Researcher: The target is the tail terminator from Streptomyces: MTAYLLPDSEAIVIEAVGVYLDKEFGVKPTIRVAMPNDWYDLFPLVMIRKSSGTARDSNHLDAGVFTVHAFHNSRREASLLARQVRASLKAACTERFRSKSEPGNPGLSHFKEVTGPLYSPGDTQLNHPDVHRFVASYIVHSHR

The starting antibody Fv is: VH: QVQLQESGPGLVKPSETLSLTCTVSGFSLADYGGHWVRQAPGKGLEWLGVIHSDRGTHYNTPFTSRLTISVDTSKNQFSLKLSSVTAADTAVYYCARMHDQTFSHWGQGTLVTVSS VL: EIVLTQSPDFQSVTPKEKVTITCRASQSVLKHLHWYQQKPDQSPKLLIKHASTLESGIPSRFSGSGSGTDFTLTINSLEAEDAATYYCQQYRINLQTFGQGTKLEIK

This is the structural model for those sequences.
């Protein structure tokens, strides 16, 4: 096979966030890359989606922008969750986390905050006043 | 109309696997999580775990090593397997649907006795 | 992780009395506490959601109050059919937990 396949960077990132949230803070929220239909029943919930990114270094490095949504039933707790995810992802990148679940044990190596956690209730507050969300964006590099 | 119905053997031998199925109608397991709750005779309600609409599972801490919840969306069914059972696992087992953090609909329950 | 403790465990009651049952959470659950009634040989039935919102079809003699860690279910004028076991339930940290139950019996 002559094609080069970059690792699934969303899978690496959600794995790293789960590991480091537990390791650093002893918390185990629901972590997803897409919103399940029963998402109201999944709080505390972290939704992480790759929103942008480019391959670098001739397909050996993926520089992705990841949007992180932290949901909880109070604003204070949603803010804390968002800040814990930020710290966890930064620590994972600093410590050069290696995935155990993805083939070839790909890793993370760079962390840059694009937008810090901001309160963003969106349209969900109209029907669900006890739903609170913080949104942030981070650059994270992934590699083999 | 929303309905849930438990089915499975009422008697299980110690050390074996307890296996139950919940058949649902009036809603789709693609839209709601399926929950299992049990009640030992004369005791209170104990939540066991859930399978969410995206097939993710979450189990109550004492059961994480023994409990498996699965779903068959083509049959609109979700199932419970509890391994290595003892007499302490004798209970009425309920399946339930959660909506907005509450169990608004329950099955009728099925008694499972763990006995030689 | 979050323990719900109900009080009393058991109460013998007279029709038309006001009855109060409490539920205490080991950590704040905000208003995410719910009440169920279970009659003998029946499945639990949702009474009150989110601390104080009465479920559709539940008689107005039932009411709920509280937030944070301390919650109360009140039956303002008890009827004989209200003899049952009552449970509080919370959902906050990906885990559902129930209180141990409060059994009401008619004198």
């Amino acid at each position: 096979m002559t094609a080069y396949l970059l690792p699934d960077s969303e899978a690496i990132v959600i794995e790293a966030v789960g590991v480091y949230l537990d390791k650093e803070f002893g918390v185990k929220p629901t972590i997803r890359v897409a919103m399940p239909n029963d998402w109201y029943d999944l709080f505390p919930l972290v939704m992480i989606r790759k929103s942008s990114g480019t391959a670098r270094d001739s397909n050996h490095l993926d520089a992705g922008v990841f949007t992180v949504h932290a949901f909880h039933n109070s604003r204070r707790e949603a803010s804390l969750l968002a800040r814990q995810v930020r710290a966890s992802l930064k620590a994972a990148c600093t410590e050069r986390f290696r995935s155990k679940s993805e083939p070839g044990n790909p890793g993370l190596s760079h962390f840059k905050e694009v937008t810090g956690p901001l309160y963003s209730p969106g349209d969900t507050q109209l029907n669900h006043p006890d739903v609170h969300r913080f949104v942030a964006s981070y650059i994270v590099h992934s590699h083999r | 109309q929303v309905q849930l119905q438990e089915s499975g053997p009422g008697l299980v031998k110690p050390s074996e696997t307890l296996s139950l199925t919940c058949t649902v109608s009036g809603f789709s397991l693609a839209d709601y999580g399926g929950h299992w709750v049990r009640q030992a005779p004369g005791k209170g309600l104990e939540w066991l775990g859930v399978i969410h609409s995206d097939r993710g599972t979450h189990y109550n801490t004492p059961f994480t090593s023994r409990l498996t919840i699965s779903v068959d969306t083509s049959k609109n069914q979700f199932s419970l397997k509890l391994s290595s059972v003892t007499a302490a696992d004798t209970a009425v087992y309920y399946c339930a649907r959660m909506h907005d953090q509450t169990f608004s609909h329950w099955g009728q329950g099925t008694l499972v006795t763990v006995s030689s | 992780e979050i323990v719900l403790t109900q009080s009393p465990d058991f109460q013998s009651v007279t029709p038309k009395e006001k009855v109060t049952i409490t539920c205490r959470a080991s950590q704040s659950v905000l208003k995410h506490l719910h009440w169920y009634q279970q009659k003998p040989d029946q499945s639990p039935k949702l009474l009150i959601k989110h601390a104080s919102t009465l479920e559709s079809g539940i008689p107005s003699r039932f009411s709920g109050s509280g937030s944070g860690t301390d919650f109360t279910l009140t039956i303002n004028s008890l009827e004989a059919e209200d003899a049952a076991t009552y449970y509080c339930q919370q959902y906050r940290i990906n885990l559902q937990t129930f209180g141990q139950g409060t059994k009401l019996e008619i004198k």

Modeller: All structures and outcomes here are computed predictions about the binding interface, not measurements.

Researcher: Numbering each chain sequentially, the first step is VH G33D, in CDR-H1. What happens?

Modeller: The model finds it less likely to bind. The backbone of VH Gly33 hydrogen-bonds to target Asp38, and the variant cannot be placed reliably. An aspartate probably crowds this spot and repels the nearby acid. The start remains the working design.

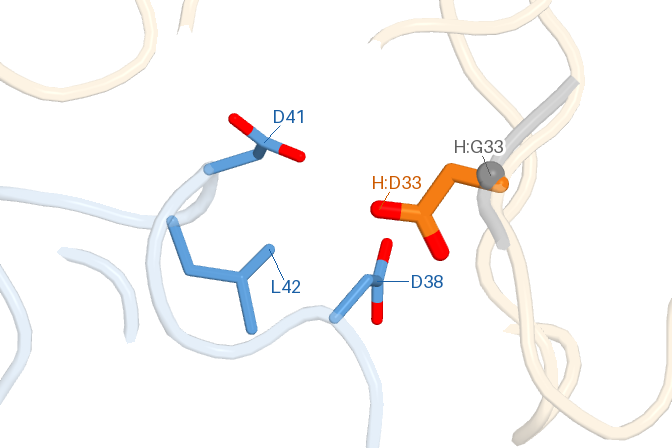
VH G33D overlaid on the earlier pose near target Asp38, Asp41 and Leu42, with old side chains gray, new ones orange and target residues blue. The close-ups each come from a single predicted structure, whose polar contacts are dashed; the text goes by what most predictions agree on, which may be fewer bonds.

Researcher: And VH S53G, in CDR-H2?

Modeller: Binding is predicted to be less likely, so serine stays. It hydrogen-bonds to target Asp38 and the backbone of Asn37. Glycine gives no trustworthy pose, plausibly because the hydroxyl is gone.

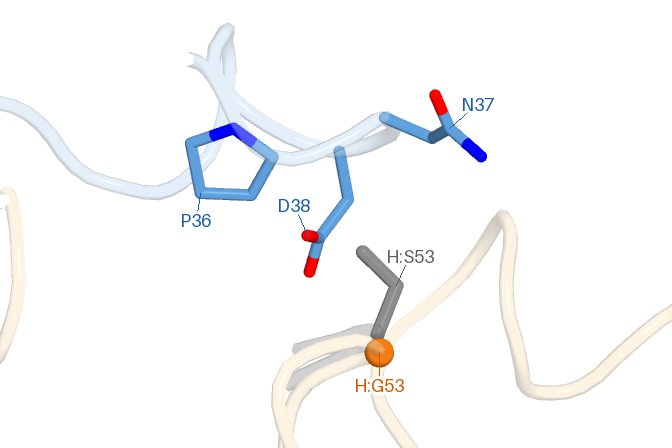
VH S53G overlaid on the earlier pose beside target Pro36, Asn37 and Asp38.

Researcher: What about VH G56D, in the same loop?

Modeller: It is less likely to bind, by the model, and is dropped. VH Gly56 only grazes target Arg32. An acid might seem a good partner, yet the pose becomes uncertain. Perhaps the loop needs glycine's backbone freedom.

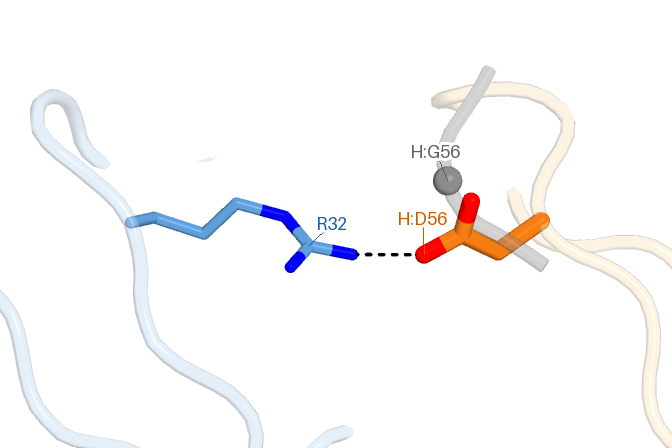
VH G56D near target Arg32.

Researcher: What does VL I93Y do in CDR-L3?

Modeller: The predicted chance of binding is about the same. Isoleucine brushes target Phe43 and Pro44, while tyrosine hydrogen-bonds to target Glu77. The new bond brings no clear gain, so isoleucine stays.

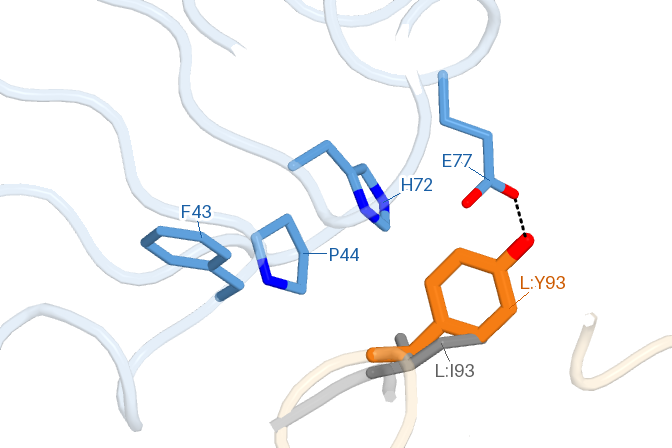
VL I93Y with target Phe43, Pro44, His72 and Glu77.

Researcher: How does VH A30T fare in CDR-H1?

Modeller: By the model it is more likely to bind, and it becomes the working design. Both residues hydrogen-bond through their backbone to target Asn37, so the contacts don't explain the gain.

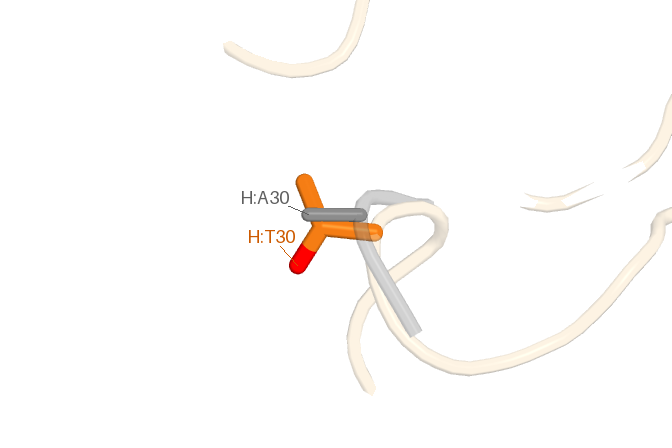
VH A30T, with no target residue close enough to draw.

Researcher: Suppose VH D31G and VH S53G come together?

Modeller: The model makes that pair far less likely to bind, and neither is kept. VH Asp31 hydrogen-bonds to target Asn37, and VH Ser53 to both Asn37 and Asp38. With glycines, no dependable pose emerges. The drop exceeds that of S53G alone, suggesting that VH Asp31 also helps hold this target loop, although the background now includes VH Thr30.

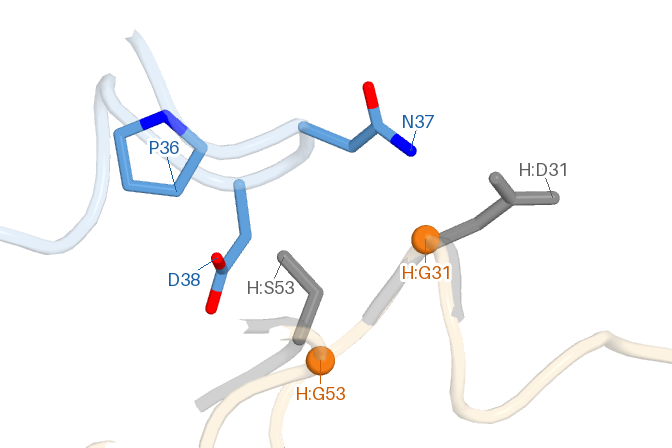
VH D31G and S53G overlaid on the earlier pose near target Pro36, Asn37 and Asp38.

Researcher: What about VL R92Y, in CDR-L3?

Modeller: It is about as likely to bind as the working design, by the model. Arginine forms a salt bridge with target Glu77, whereas tyrosine rests against target His72 and Glu77. Ring packing may roughly compensate for the lost charge pair. The working design is unchanged.

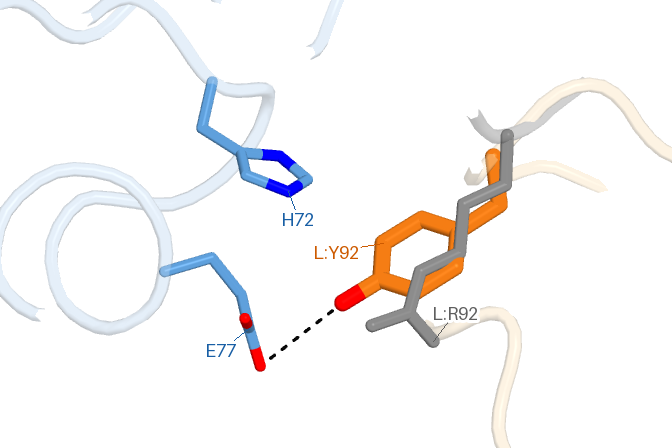
VL R92Y beside target His72 and Glu77.

Researcher: And VL H32Q, in CDR-L1?

Modeller: Binding becomes more likely in the model, so this swap carries forward. Histidine lies against target Asn73 and Asp130, while glutamine hydrogen-bonds to Asp130. Its flexible amide may reach a polar partner more easily than the rigid ring.

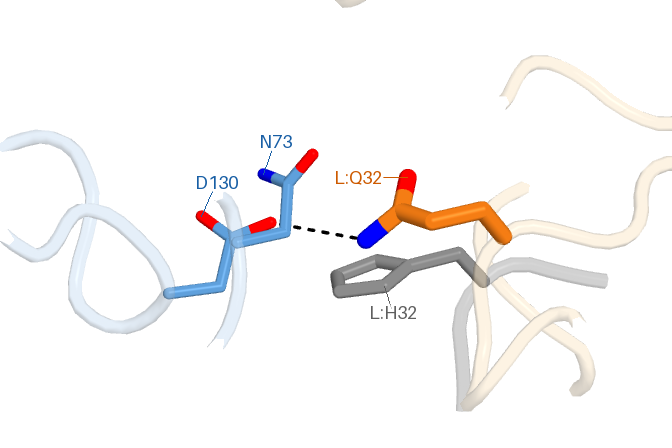
VL H32Q with target Asn73 and Asp130.

Researcher: What comes of pairing VH H99S, in CDR-H3, with VL R92Y?

Modeller: The pair is predicted to be more likely to bind, and both join the working design. VH position 99 only skims target Asp41, before and after. VL position 92 trades its salt bridge with target Glu77 for packing against His72, and VL Gln32 settles against target Asn73. R92Y alone makes little difference in the earlier step, which hints at H99S, but VL Gln32 is also new since then, so neither swap can take the credit.

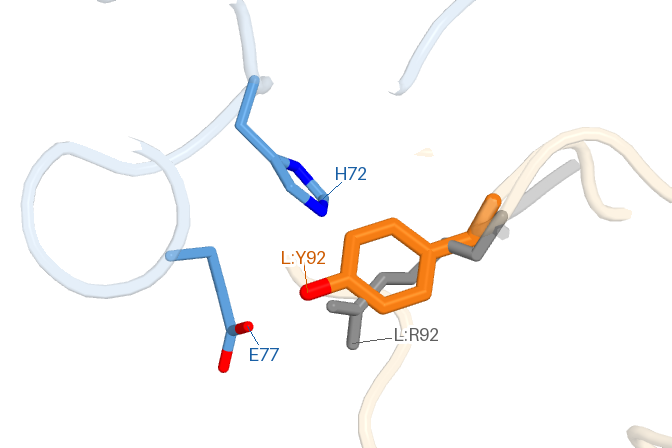
VL R92Y near target His72 and Glu77.

Researcher: How about VH H58L in CDR-H2 with VL Q96R in CDR-L3?

Modeller: Together they make binding more likely, by the model, and both are kept. VH position 58 has no stable target contact with either residue. VL Gln96 has none either, but arginine hydrogen-bonds to the backbone of target Asp41. Its length and positive charge plausibly suit this acidic patch, though no step separates the swaps.

Nearby, VL Tyr92 gains packing against target Glu77, VL Tyr91 loses its hydrogen bond and packing with target Asp41, and VL Leu30 no longer rests on target Asn73.

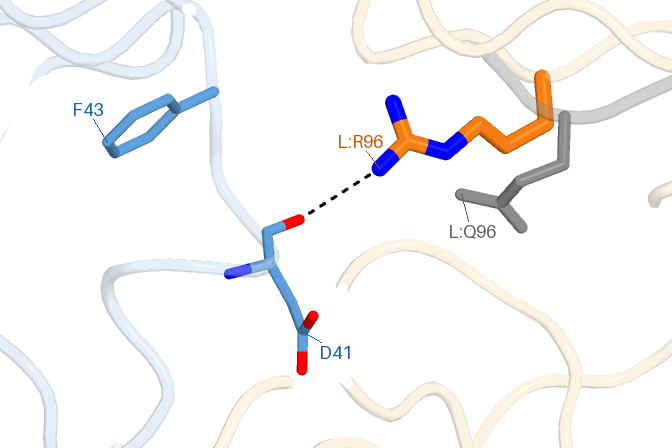
VL Q96R with target Asp41 and Phe43.

Researcher: What does VH M98H do in CDR-H3?

Modeller: It leaves the design far less likely to bind, by the model. Methionine nestles against target Asp41, and with histidine the complex has no reliable arrangement. A rigid polar ring probably fits badly where a flexible chain can adapt. Methionine stays.

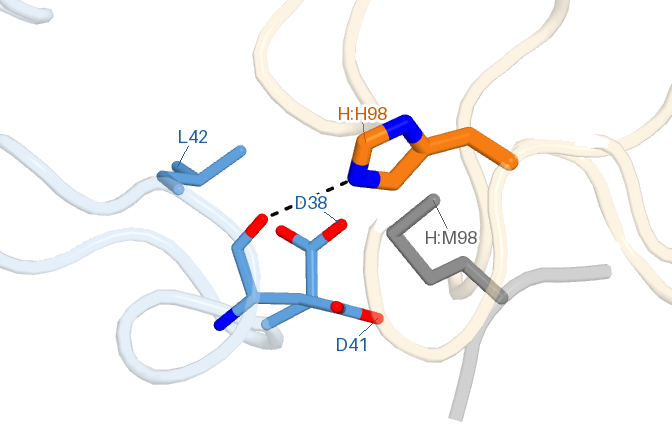
VH M98H near target Asp38, Asp41 and Leu42.

Researcher: And VH Q101S, further along that loop?

Modeller: The predicted chance of binding falls sharply, so glutamine stays. It lies against target Tyr40, hydrogen-bonds to that residue's backbone and to Asn73, and uses its own backbone to bond to target Asp41. Serine, apparently too short to span the site, just grazes Tyr40 and Asp41.

VH Ser53 also loses packing with target Asp38, and VL Asn94 its bond to target Lys28. New VL contacts with target Phe43, Ser74 and Asp130 do not compensate.

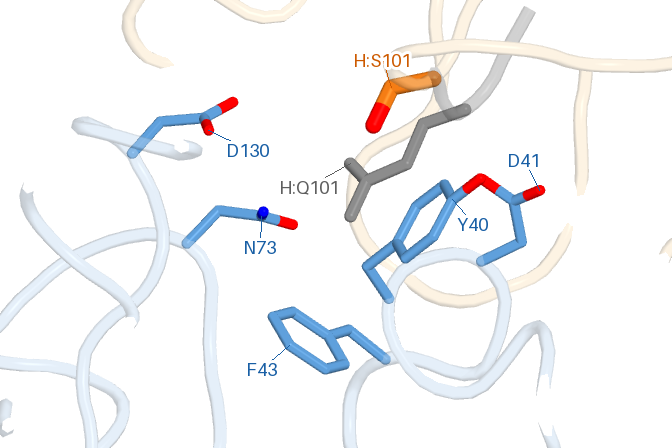
VH Q101S among target Tyr40, Asp41, Phe43, Asn73 and Asp130.

Researcher: What about the neighbouring swap, VH D100N?

Modeller: The model sees binding as about equally likely. Asparagine preserves the backbone hydrogen bond to target Asp41 and adds packing against Tyr40. That suggests the backbone matters more here than the charge. The working design keeps aspartate.

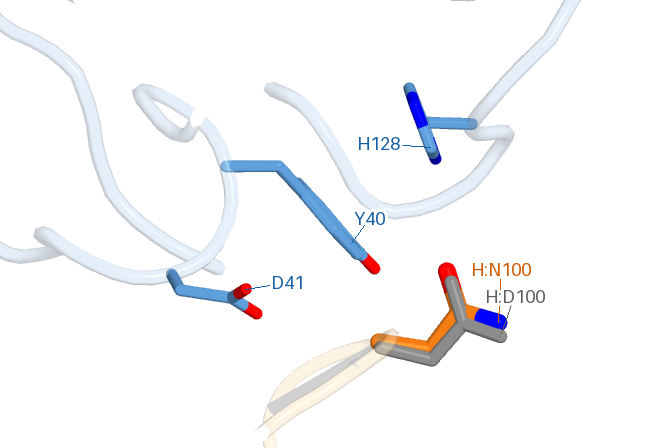
VH D100N with target Tyr40, Asp41 and His128.

Researcher: How do VL Y91R and VL Y92V fare together in CDR-L3?

Modeller: Binding is far less likely, by the model, and both are set aside. VL Tyr91 only brushes target Asn73, whereas arginine leans on target Phe43 and hydrogen-bonds to its backbone. VL Tyr92 lies against target His72 and Glu77 and hydrogen-bonds to the latter, while valine makes only glancing contact with target Phe43, Pro44 and His72. VL Gln32 also loses its bond to target Asn73. Valine may lack the reach of tyrosine or arginine, but either swap could be responsible.

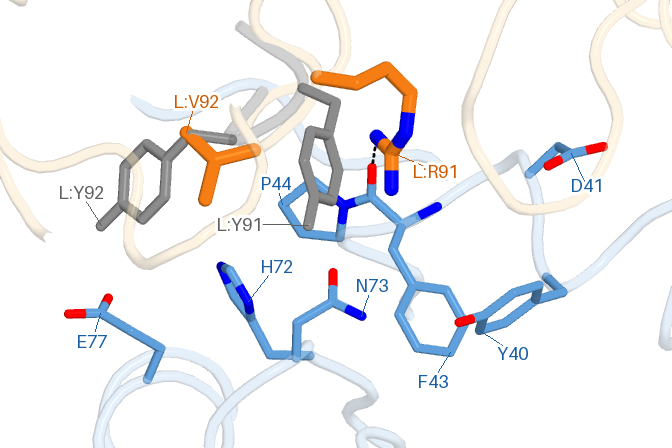
VL Y91R and Y92V near target Phe43, Pro44, His72, Asn73 and Glu77.

Researcher: And VH D100L with VH Q101F, in CDR-H3?

Modeller: That variant is predicted to be far less likely to bind and is not kept. Leucine meets target His128, and phenylalanine sits among target Tyr40, Phe43, His128, Asp130 and Val131. But both positions lose their backbone bonds to target Asp41, and glutamine's bonds to Tyr40 and Asn73 go too.

Elsewhere, VL Gln32 switches from target Asn73 to Asp130, VL His50 also bonds to Asp130, and VL Asn94 releases target Lys28. Hydrophobic packing seems a poor substitute for the polar network, though the swaps' separate effects are unknown.

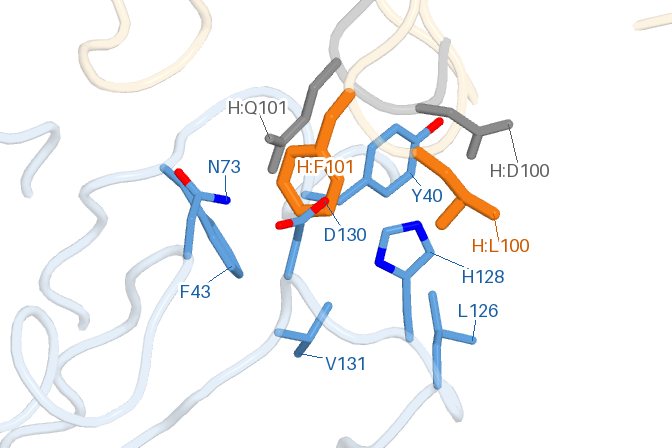
VH D100L and Q101F among target Tyr40, Phe43, Asn73, His128, Asp130 and Val131.

Researcher: Which design is best overall?

Modeller: The one carrying VH A30T, H58L and H99S with VL H32Q, R92Y and Q96R. By the model, it is far more likely to bind than the start, and its interface is confidently predicted.

Its sequence is: VH: QVQLQESGPGLVKPSETLSLTCTVSGFSLTDYGGHWVRQAPGKGLEWLGVIHSDRGTLYNTPFTSRLTISVDTSKNQFSLKLSSVTAADTAVYYCARMSDQTFSHWGQGTLVTVSS VL: EIVLTQSPDFQSVTPKEKVTITCRASQSVLKQLHWYQQKPDQSPKLLIKHASTLESGIPSRFSGSGSGTDFTLTINSLEAEDAATYYCQQYYINLRTFGQGTKLEIK

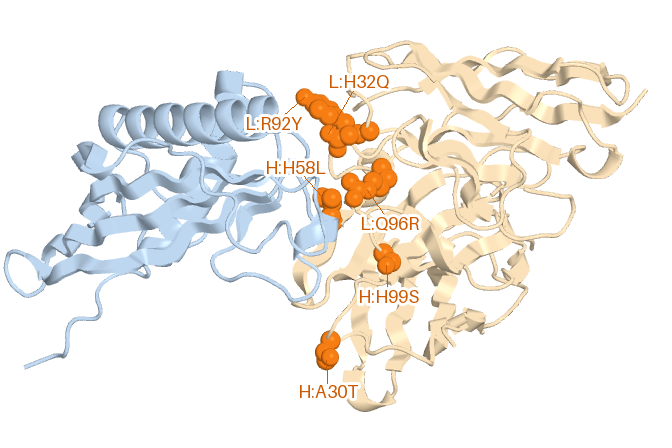
The final complex, with the target pale blue, the binder pale orange and side chains that differ from the start as orange spheres.

Researcher: So what does this target want from a binder?

Modeller: The predictions favor a polar grip on target Asn37 and Asp38, from VH Asp31, His52 and the small hydroxyl-bearing Ser53, plus the backbones of VH Thr30 and Gly33. Alongside, acidic VH Asp54 pairs with target Arg32.

Around target Tyr40 and Asp41, they favor flexible VH Met98, a backbone bond from aspartate or asparagine at VH position 100, and the long amide of VH Gln101. VL Arg96 reaches here too, though its benefit appears only within a pair. Toward target His72, Asn73 and Glu77, they favor an amide at VL position 32 and a long side chain, such as tyrosine, at VL position 92. Polar VL Asn94 holds target Lys28 and Thr30.

They disfavor aspartate in place of VH Gly33 or Gly56, histidine at VH position 98, shortening VH Ser53 or Gln101, combining VL Y91R with Y92V, and making VH positions 100 and 101 both hydrophobic.